# Minibinder variants against a putative zinc protease domain

The target was a putative ATP-dependent zinc protease domain-containing protein from Flavobacteriia.

Target sequence: MEVKQKKIIGRKDIISFPSFELEHVPVKIDSGAYSSSMHCQSIEIIEFGNKAQLRVVFLDKEIKGYTGKEVVFDEFKTKTVKSSNGIAQERFFVKGTASLFGESFETVFSLTERTGLRNPILLGRRLLNKRFLIDTAKTNCSYKYENK

Starting binder: NEEEDEEEYRRLLRELERLQRERREALRRLREANGDEDYDDYYYDDDEEGWKNGNYSAALALLFFAPVSRRRKVRLLRFAIRTTRRMIRRIRRQ

Structure prediction before any mutation:
């Protein structure tokens, strides 16, 4: 019988999101958030009858891994969320895949359009729970593992 | 008229916000009853039925992010309210 230990993930890392065509982009681990979040240069809503598509350009050109590519989502959620200052806001949520420690994990990402974000990608507990131990003294654990 | 549409819009918006809180609470209770003790909806909730209802997601997107007339917003709100009520009833039957 093999006892599996949770891998240690640090306070930040460099990882890939194949479903968004993003490679080796910087992320911060955010145990204070349930859902992961991702900054988007633009989000366009295209209406087709009673349906809509989101057309998203992830990140900004100042961020390592920026592609400028438009990614299309036929499935998404629109939810009212409460920001840290108590103000209700509507946000889009999409499913996506993160590659960590050589494995793929599907999770949900909220999409934000904010300029000047210091940490454009935050990984939340939905991805982290029951999978990782967080060591805030470490960085790039997944990146180092994948490049060993 | 514009004033009547604006008053109706604000009334329906408040109702939708109330129902969204009720839906989140109903989901939280269902997940606790099913042993999902680590659920946390501080900023977000997780609802598989929301993924399956594309018309609902589109209506919310158009309502909050598209430049549509106040009259159309009222129609979208009425649809969203009806659909949210249905979701709450379904959740509570479980």
């Amino acid at each position: 019988m093999e006892v599996k230990q949770k891998k240690i993930i640090g306070r930040k890392d460099i990882i890939s999101f194949p479903s968004f065509e993003l490679e080796h982009v910087p992320v911060k681990i955010d145990s204070g958030a349930y859902s992961s979040s991702m900054h988007c240069q633009s989000i366009e809503i295209i209406e087709f009858g009673n349906k809509a598509q989101l057309r998203v350009v992830f990140l900004d050109k100042e961020i390592k891994g920026y592609t400028g590519k438009e990614v299309v989502f036929d499935e998404f959620k629109t939810k009212t969320v409460k920001s840290s200052n108590g103000i209700a806001q509507e946000r889009f949520f999409v499913k996506g895949t993160a590659s960590l420690f050589g494995e793929s994990f599907e999770t949900v990402f909220s999409l934000t359009e904010r300029t000047g974000l210091r940490n454009p990608i935050l990984l939340g507990r939905r991805l982290l729970n029951k999978r990782f131990l967080i060591d805030t003294a470490k960085t790039n654990c997944s990146y180092k593992y994948e490049n060993k | 008229n514009e004033e009547e549409d604006e008053e109706e819009y604000r009334r329906l918006l408040r109702e939708l916000e109330r129902l969204q809180r009720e839906r989140r609470e109903a989901l939280r209770r269902l997940r606790e009853a099913n042993g999902d003790e680590d659920y946390d909806d501080y900023y977000y909730d997780d609802d598989e039925e929301g993924w399956k209802n594309g018309n609902y997601s589109a209506a919310l997107a158009l309502l909050f992010f598209a430049p549509v007339s106040r009259r159309r917003k009222v129609r979208l709100l009425r649809f969203a309210i009806r659909t949210t009520r249905r979701m709450i009833r379904r959740i509570r039957r479980q």

All structures and binding outcomes here were predicted by computation, and none was measured.

## Phe65→Ile

Phe65→Ile was predicted to bind worse than the starting binder, the initial template. From helix 4, Phe65 had rested against target Ile45, Glu90 and Phe92. The variant could not be placed reliably, but a shorter, branched side chain probably covered this largely hydrophobic patch less well.

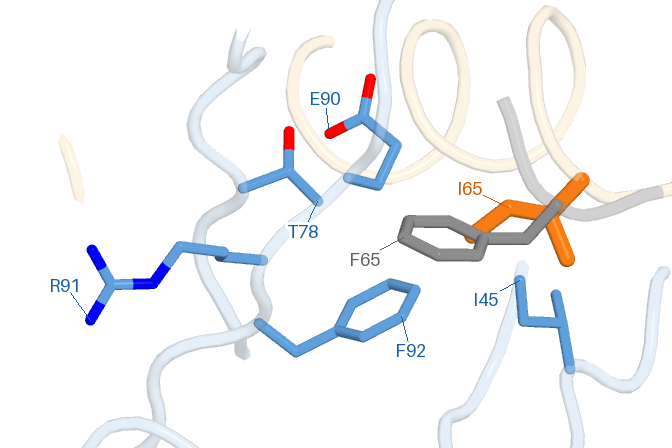
Phe65→Ile, with the old side chain gray, the new one orange, and target residues including Ile45 and Phe92 blue. These views use one predicted model apiece and draw its polar contacts as dashes; the description keeps to bonds found in a majority of the models.

## Phe65→Lys

Phe65→Lys gave a poorer predicted binder. Its binding mode was uncertain, though a charged amine would plausibly be costly where the ring had met target Ile45 and Phe92.

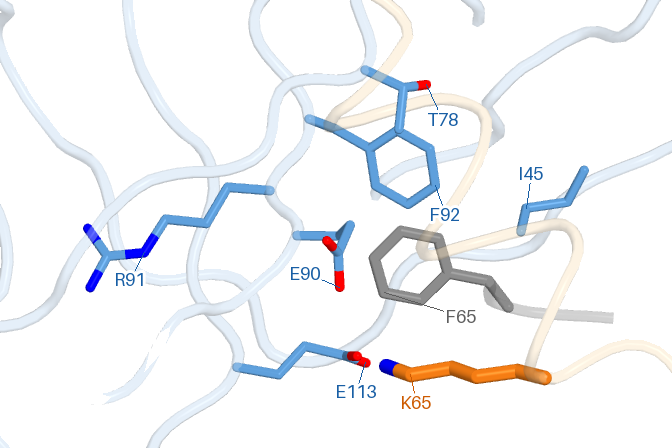
Phe65→Lys, overlaid on the template's pose, with target Ile45, Glu90 and Phe92.

## Phe64→Arg and Phe65→Tyr

Combining Phe64→Arg with Phe65→Tyr made binding less likely, by the model. Both original rings had contacted target Glu90. With no dependable structure and two mutations at once, the tyrosine's own effect remained unknown.

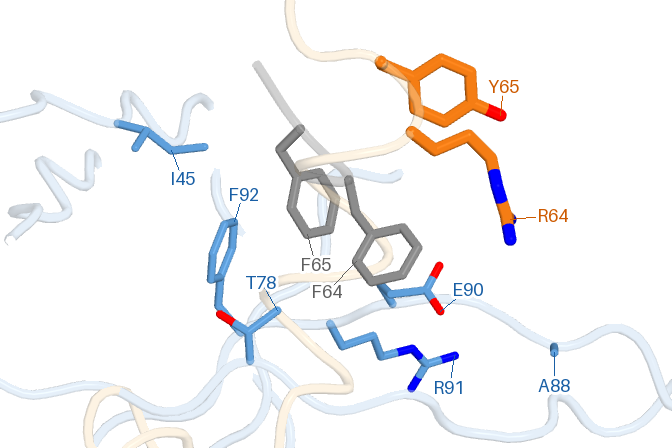
Phe64→Arg and Phe65→Tyr, overlaid on the template's pose, with target Ile45, Glu90 and Phe92.

## Phe64→Arg

Phe64→Arg alone was predicted to destabilize the complex. Arginine might seem a natural partner for target Glu90, but no convincing arrangement emerged. The ring's flat surface may have mattered more than a complementary charge.

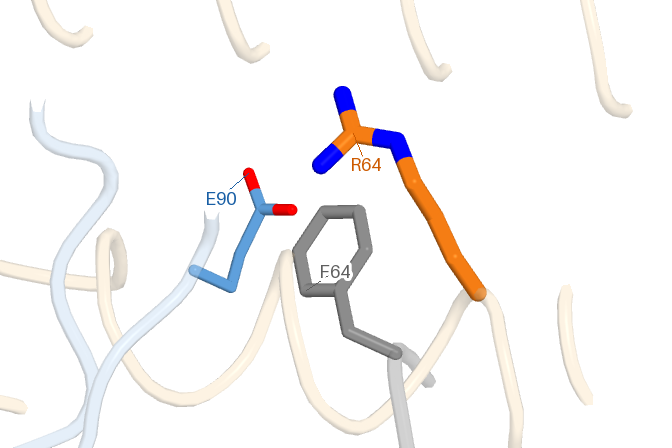
Phe64→Arg, overlaid on the template's pose, with target Glu90.

## Tyr43→Gln and Phe64→Ser

The variant carrying Tyr43→Gln and Phe64→Ser was predicted to bind worse. Tyr43, in helix 2, had only grazed target Val81, so losing Phe64's packing against target Glu90 seemed the likelier cause. The variant's placement was too uncertain to check this.

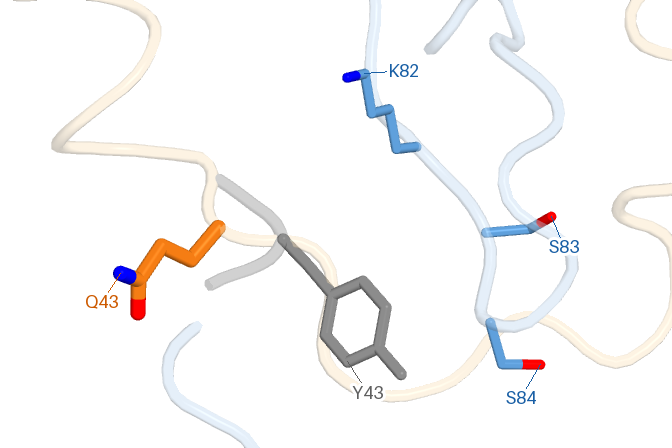
Tyr43→Gln with target Lys82, Ser83 and Ser84.

## Asp47→Pro

With Asp47→Pro, the design was less likely to bind, by the model. The backbone of this loop residue had hydrogen-bonded to target Lys77. Proline lacks an amide hydrogen and restricts the backbone, either of which could have disrupted that bond, although no reliable complex was obtained.

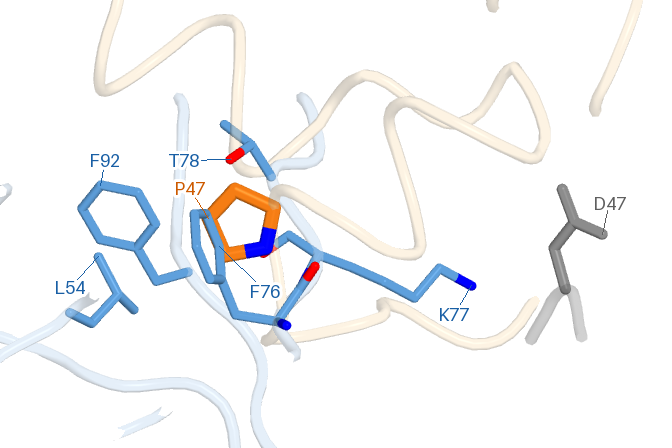
Asp47→Pro, overlaid on the template's pose, with target Phe76, Lys77 and Thr78.

## Asn55→Leu and Phe65→Val

Asn55→Leu with Phe65→Val produced a poorer predicted binder. Asn55, in helix 4, had merely brushed target Asn50 and Lys51. The model settled on no clear binding mode, but the other substitutions of Phe65 cast suspicion on the missing ring.

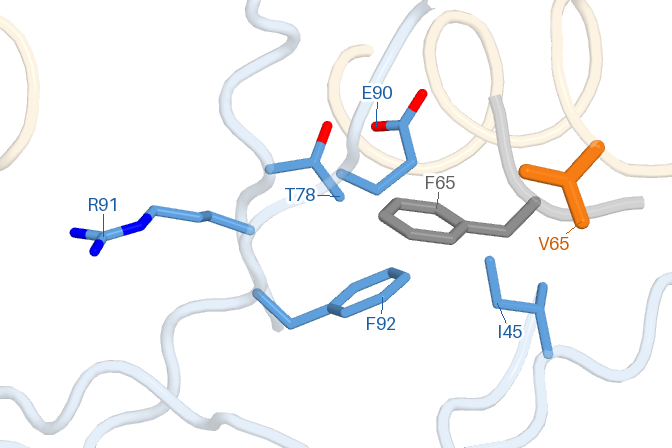
Phe65→Val with target Ile45, Glu90 and Phe92.

## Tyr42→Asp and Asn55→Arg

The variant with Tyr42→Asp and Asn55→Arg was predicted to bind better and became the template. In helix 2, Tyr42 had hardly reached target Lys82 and Ser84, whereas Asp42 lay against target Tyr34. The longer Arg55 settled against target Asn50. Two marginal contacts thus gave way to closer packing, and either could have supplied the gain.

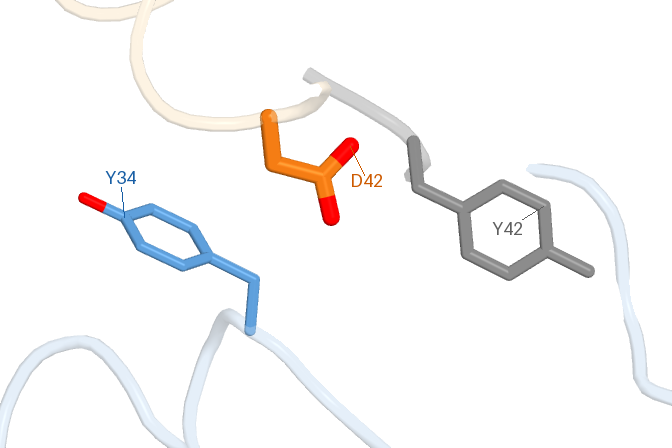
Tyr42→Asp with target Tyr34, the previous binder overlaid on the new pose.

## Asp46→Ser

Asp46→Ser was predicted to destabilize the complex relative to the new template. This loop aspartate had packed and formed a salt bridge with target Arg126, while the small, neutral serine held no lasting contact. The bridge from binder Asp45 to target Lys79 also went. New packing between binder Ala61 and target Ile45 apparently did not compensate.

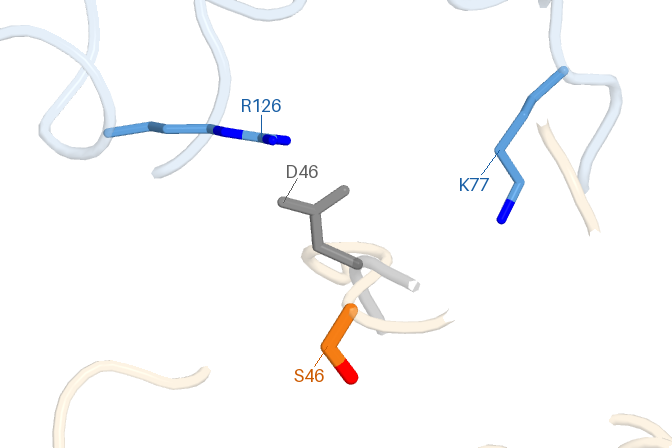
Asp46→Ser with target Lys77 and Arg126.

## Tyr43→Ala and Asp46→Tyr

Together, Tyr43→Ala and Asp46→Tyr gave a poorer predicted binder. Ala43 kept the template's contact with target Tyr34, and Tyr46 lay against target Val108 and Arg126, but without the salt bridge. Binder Asp45 gained packing with target Lys79, while binder Asp47 lost its backbone hydrogen bond to target Lys77. Alongside the serine result, this suggested that position 46 needed charge more than bulk.

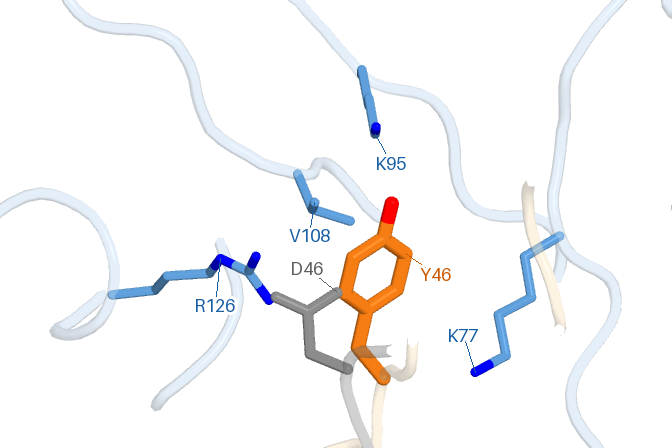
Asp46→Tyr with target Val108 and Arg126.

## Phe64→Tyr

Phe64→Tyr was predicted to stabilize the complex and was carried forward. Tyrosine preserved the packing against target Glu90 and also reached target Thr78. Unlike arginine or serine, it kept the aromatic ring, and its hydroxyl probably suited these polar strand residues.

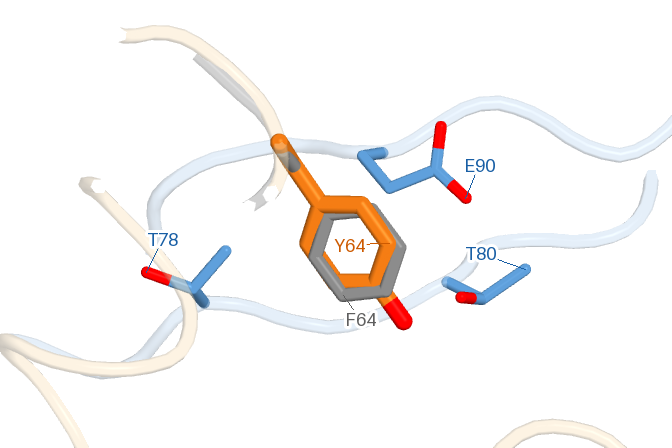
Phe64→Tyr with target Thr78, Thr80 and Glu90.

## Gly54→Arg

Gly54→Arg yielded a better predicted binder, which became the template. Glycine, in helix 4, had scarcely met target Asn50 and Lys51. Arginine stretched along target Lys51 and Asp74, forming both a salt bridge with Asp74 and a hydrogen bond to its backbone. These interactions apparently outweighed the nearby positive charge of Lys51.

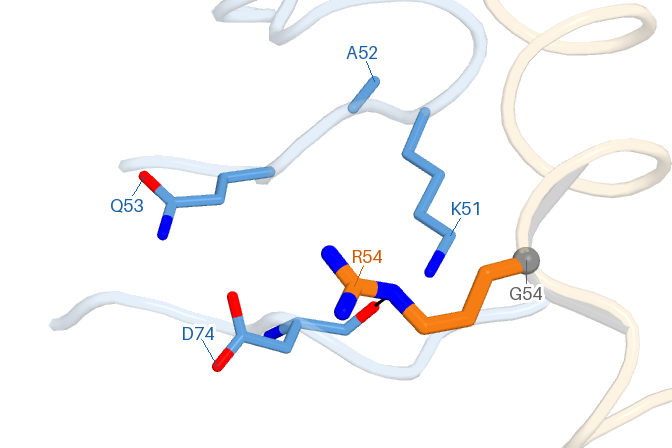
Gly54→Arg with target Lys51 and Asp74.

## Arg54→Leu

After Arg54→Leu, the design was predicted to bind worse. Leucine made contact with target Lys51 and Glu75 and removed the charge repulsion, but gave up every interaction with target Asp74. Since leucine also favors helices, arginine's advantage probably came from its polar bonds more than from stiffening helix 4.

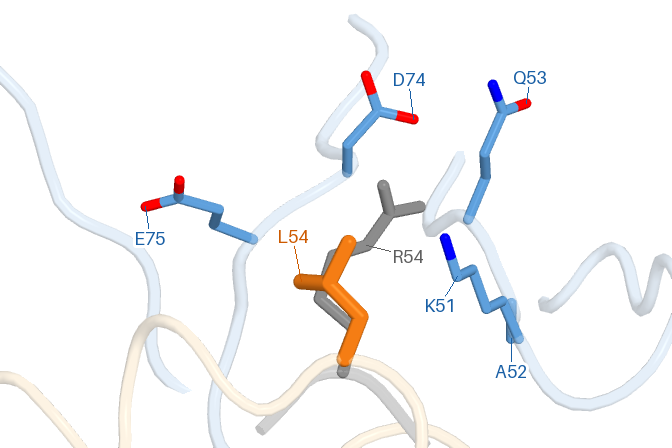
Arg54→Leu with target Lys51, Asp74 and Glu75.

## Gly50→Tyr and Arg72→Leu

Pairing Gly50→Tyr with Arg72→Leu made binding far less likely, by the model. In helix 3, Tyr50 replaced glycine's glancing contacts with packing against target Lys77 and a hydrogen bond to the backbone of target Thr78. In helix 5, however, Leu72 lost arginine's salt bridge to target Glu47.

Other contacts shifted too: binder Asp38 displaced Asp40 as the partner of target Arg125, binder Asp42 paired with target Arg91, and binder Asp46 lost a bridge to target Lys77. Losing the Glu47 bridge was a plausible cause, but so was a disturbance from the bulky tyrosine.

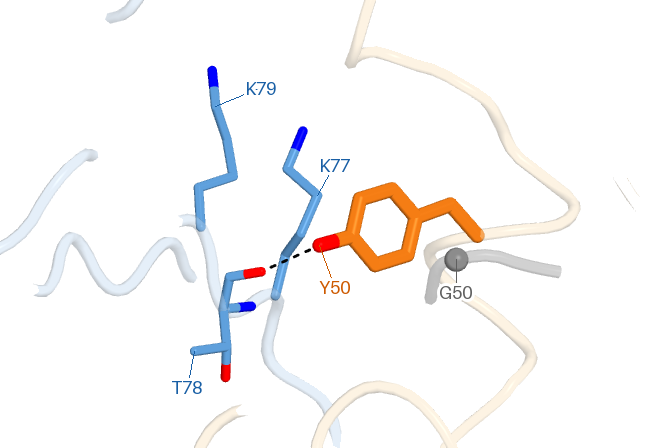
Gly50→Tyr with target Lys77, Thr78 and Lys79.

## Glu17→Arg

Glu17→Arg left predicted binding about the same and was not retained. Glu17, in helix 1, had made no persistent contact, and arginine only skimmed target Glu90. The position seemed too peripheral for a charge reversal to matter.

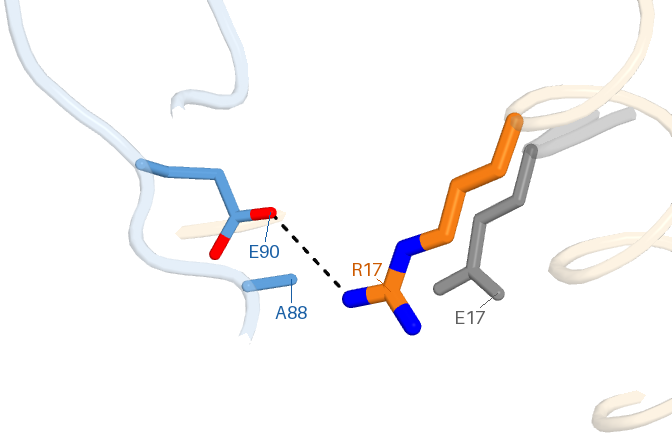
Glu17→Arg with target Ala88 and Glu90.

## Glu48→Leu and Leu62→Arg

Glu48→Leu with Leu62→Arg gave a far poorer predicted binder. In helix 3, Leu48 lost a faint contact with target Lys95, which had been Glu48's salt-bridge partner in the starting design. In helix 4, Arg62 kept leucine's packing against target Glu47 and added a salt bridge to it, contact with target Asn50 and a hydrogen bond to the backbone of target Gly49.

Elsewhere, binder Asp46 lost its bridge to target Lys77, and binder Arg54 its packing against target Lys51. This mix of gains and losses did not readily explain so large a drop.

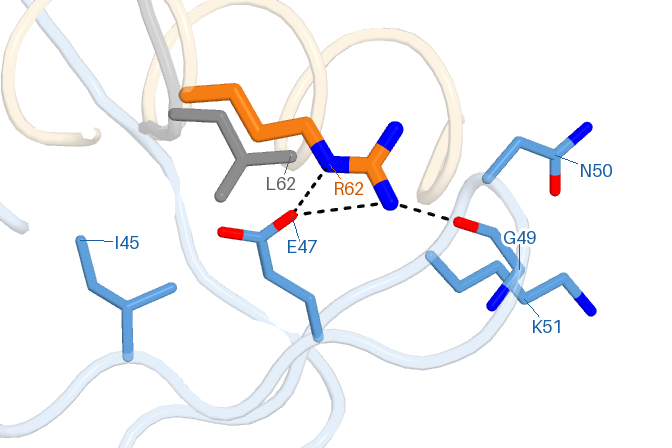
Leu62→Arg with target Glu47, Gly49 and Asn50.

## Leu60→Gln and Phe65→His

Leu60→Gln and Phe65→His were together predicted to destabilize the complex greatly. On helix 4, Leu60 had covered target Thr78, and Phe65 had spanned target Ile45, Thr78, Glu90 and Phe92. Their more polar replacements made only fleeting contacts, and binder Arg54 no longer packed against target Lys51. New salt bridges from binder Asp38 and Asp42 to target Arg125 and Arg91, respectively, seemed unable to replace the lost hydrophobic packing.

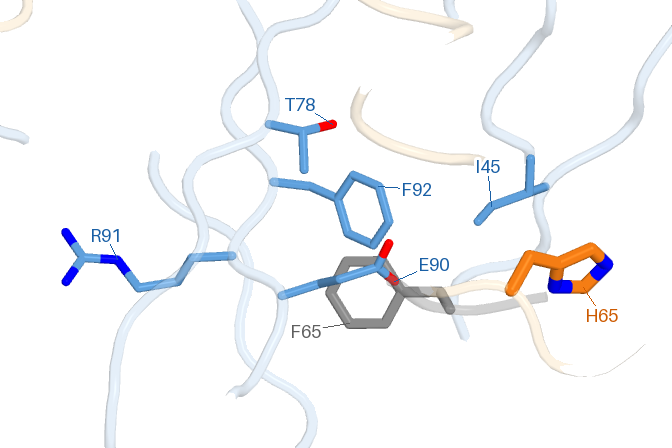
Phe65→His with target Ile45, Thr78, Glu90 and Phe92.

## The design with Tyr42→Asp, Gly54→Arg, Asn55→Arg and Phe64→Tyr

The best design overall carried these four mutations. It was predicted to bind far better than the starting binder, with a confidently modelled interface.

Final binder: NEEEDEEEYRRLLRELERLQRERREALRRLREANGDEDYDDDYYDDDEEGWKNRRYSAALALLYFAPVSRRRKVRLLRFAIRTTRRMIRRIRRQ

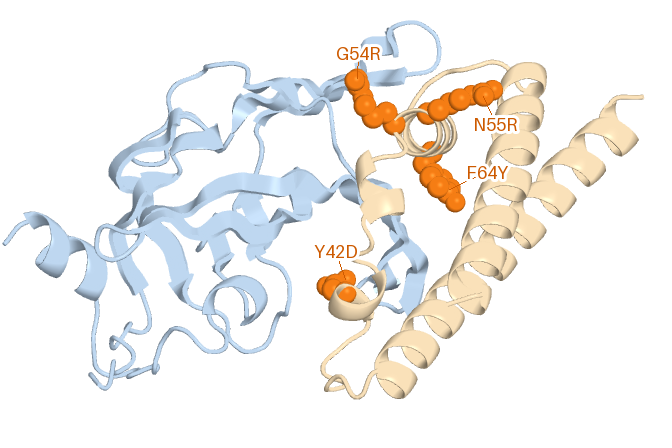
The final complex, with the target pale blue, the binder pale orange and the side chains that differ from the start as orange spheres.

## What this target wants from a binder

The predictions favored a hydrophobic center on the target's strands. Binder Phe65 lay against target Ile45 and Phe92, supported by binder Leu60 and Ala61, and every variant that replaced it fared worse. Position 64 did best with an aromatic ring, preferably tyrosine. Binder Trp51 packed broadly against target Phe76, Phe93, Val108 and their neighbors, though it was never varied.

Around that center, the model favored complementary charges: aspartate at binder position 46 for target Arg126 and Lys77, and arginine at 54 for target Asp74. Keeping binder Arg72 opposite target Glu47 also looked prudent, although it was never changed alone. Binder Asp42 and Arg55 were favored as a pair.

The predictions argued against smaller or polar side chains at binder position 65, loss of the ring at 64, neutral residues at 46 or 54, and proline at 47. Extra contacts were not enough in themselves, since several variants gained them while losing established ones and were predicted to bind worse.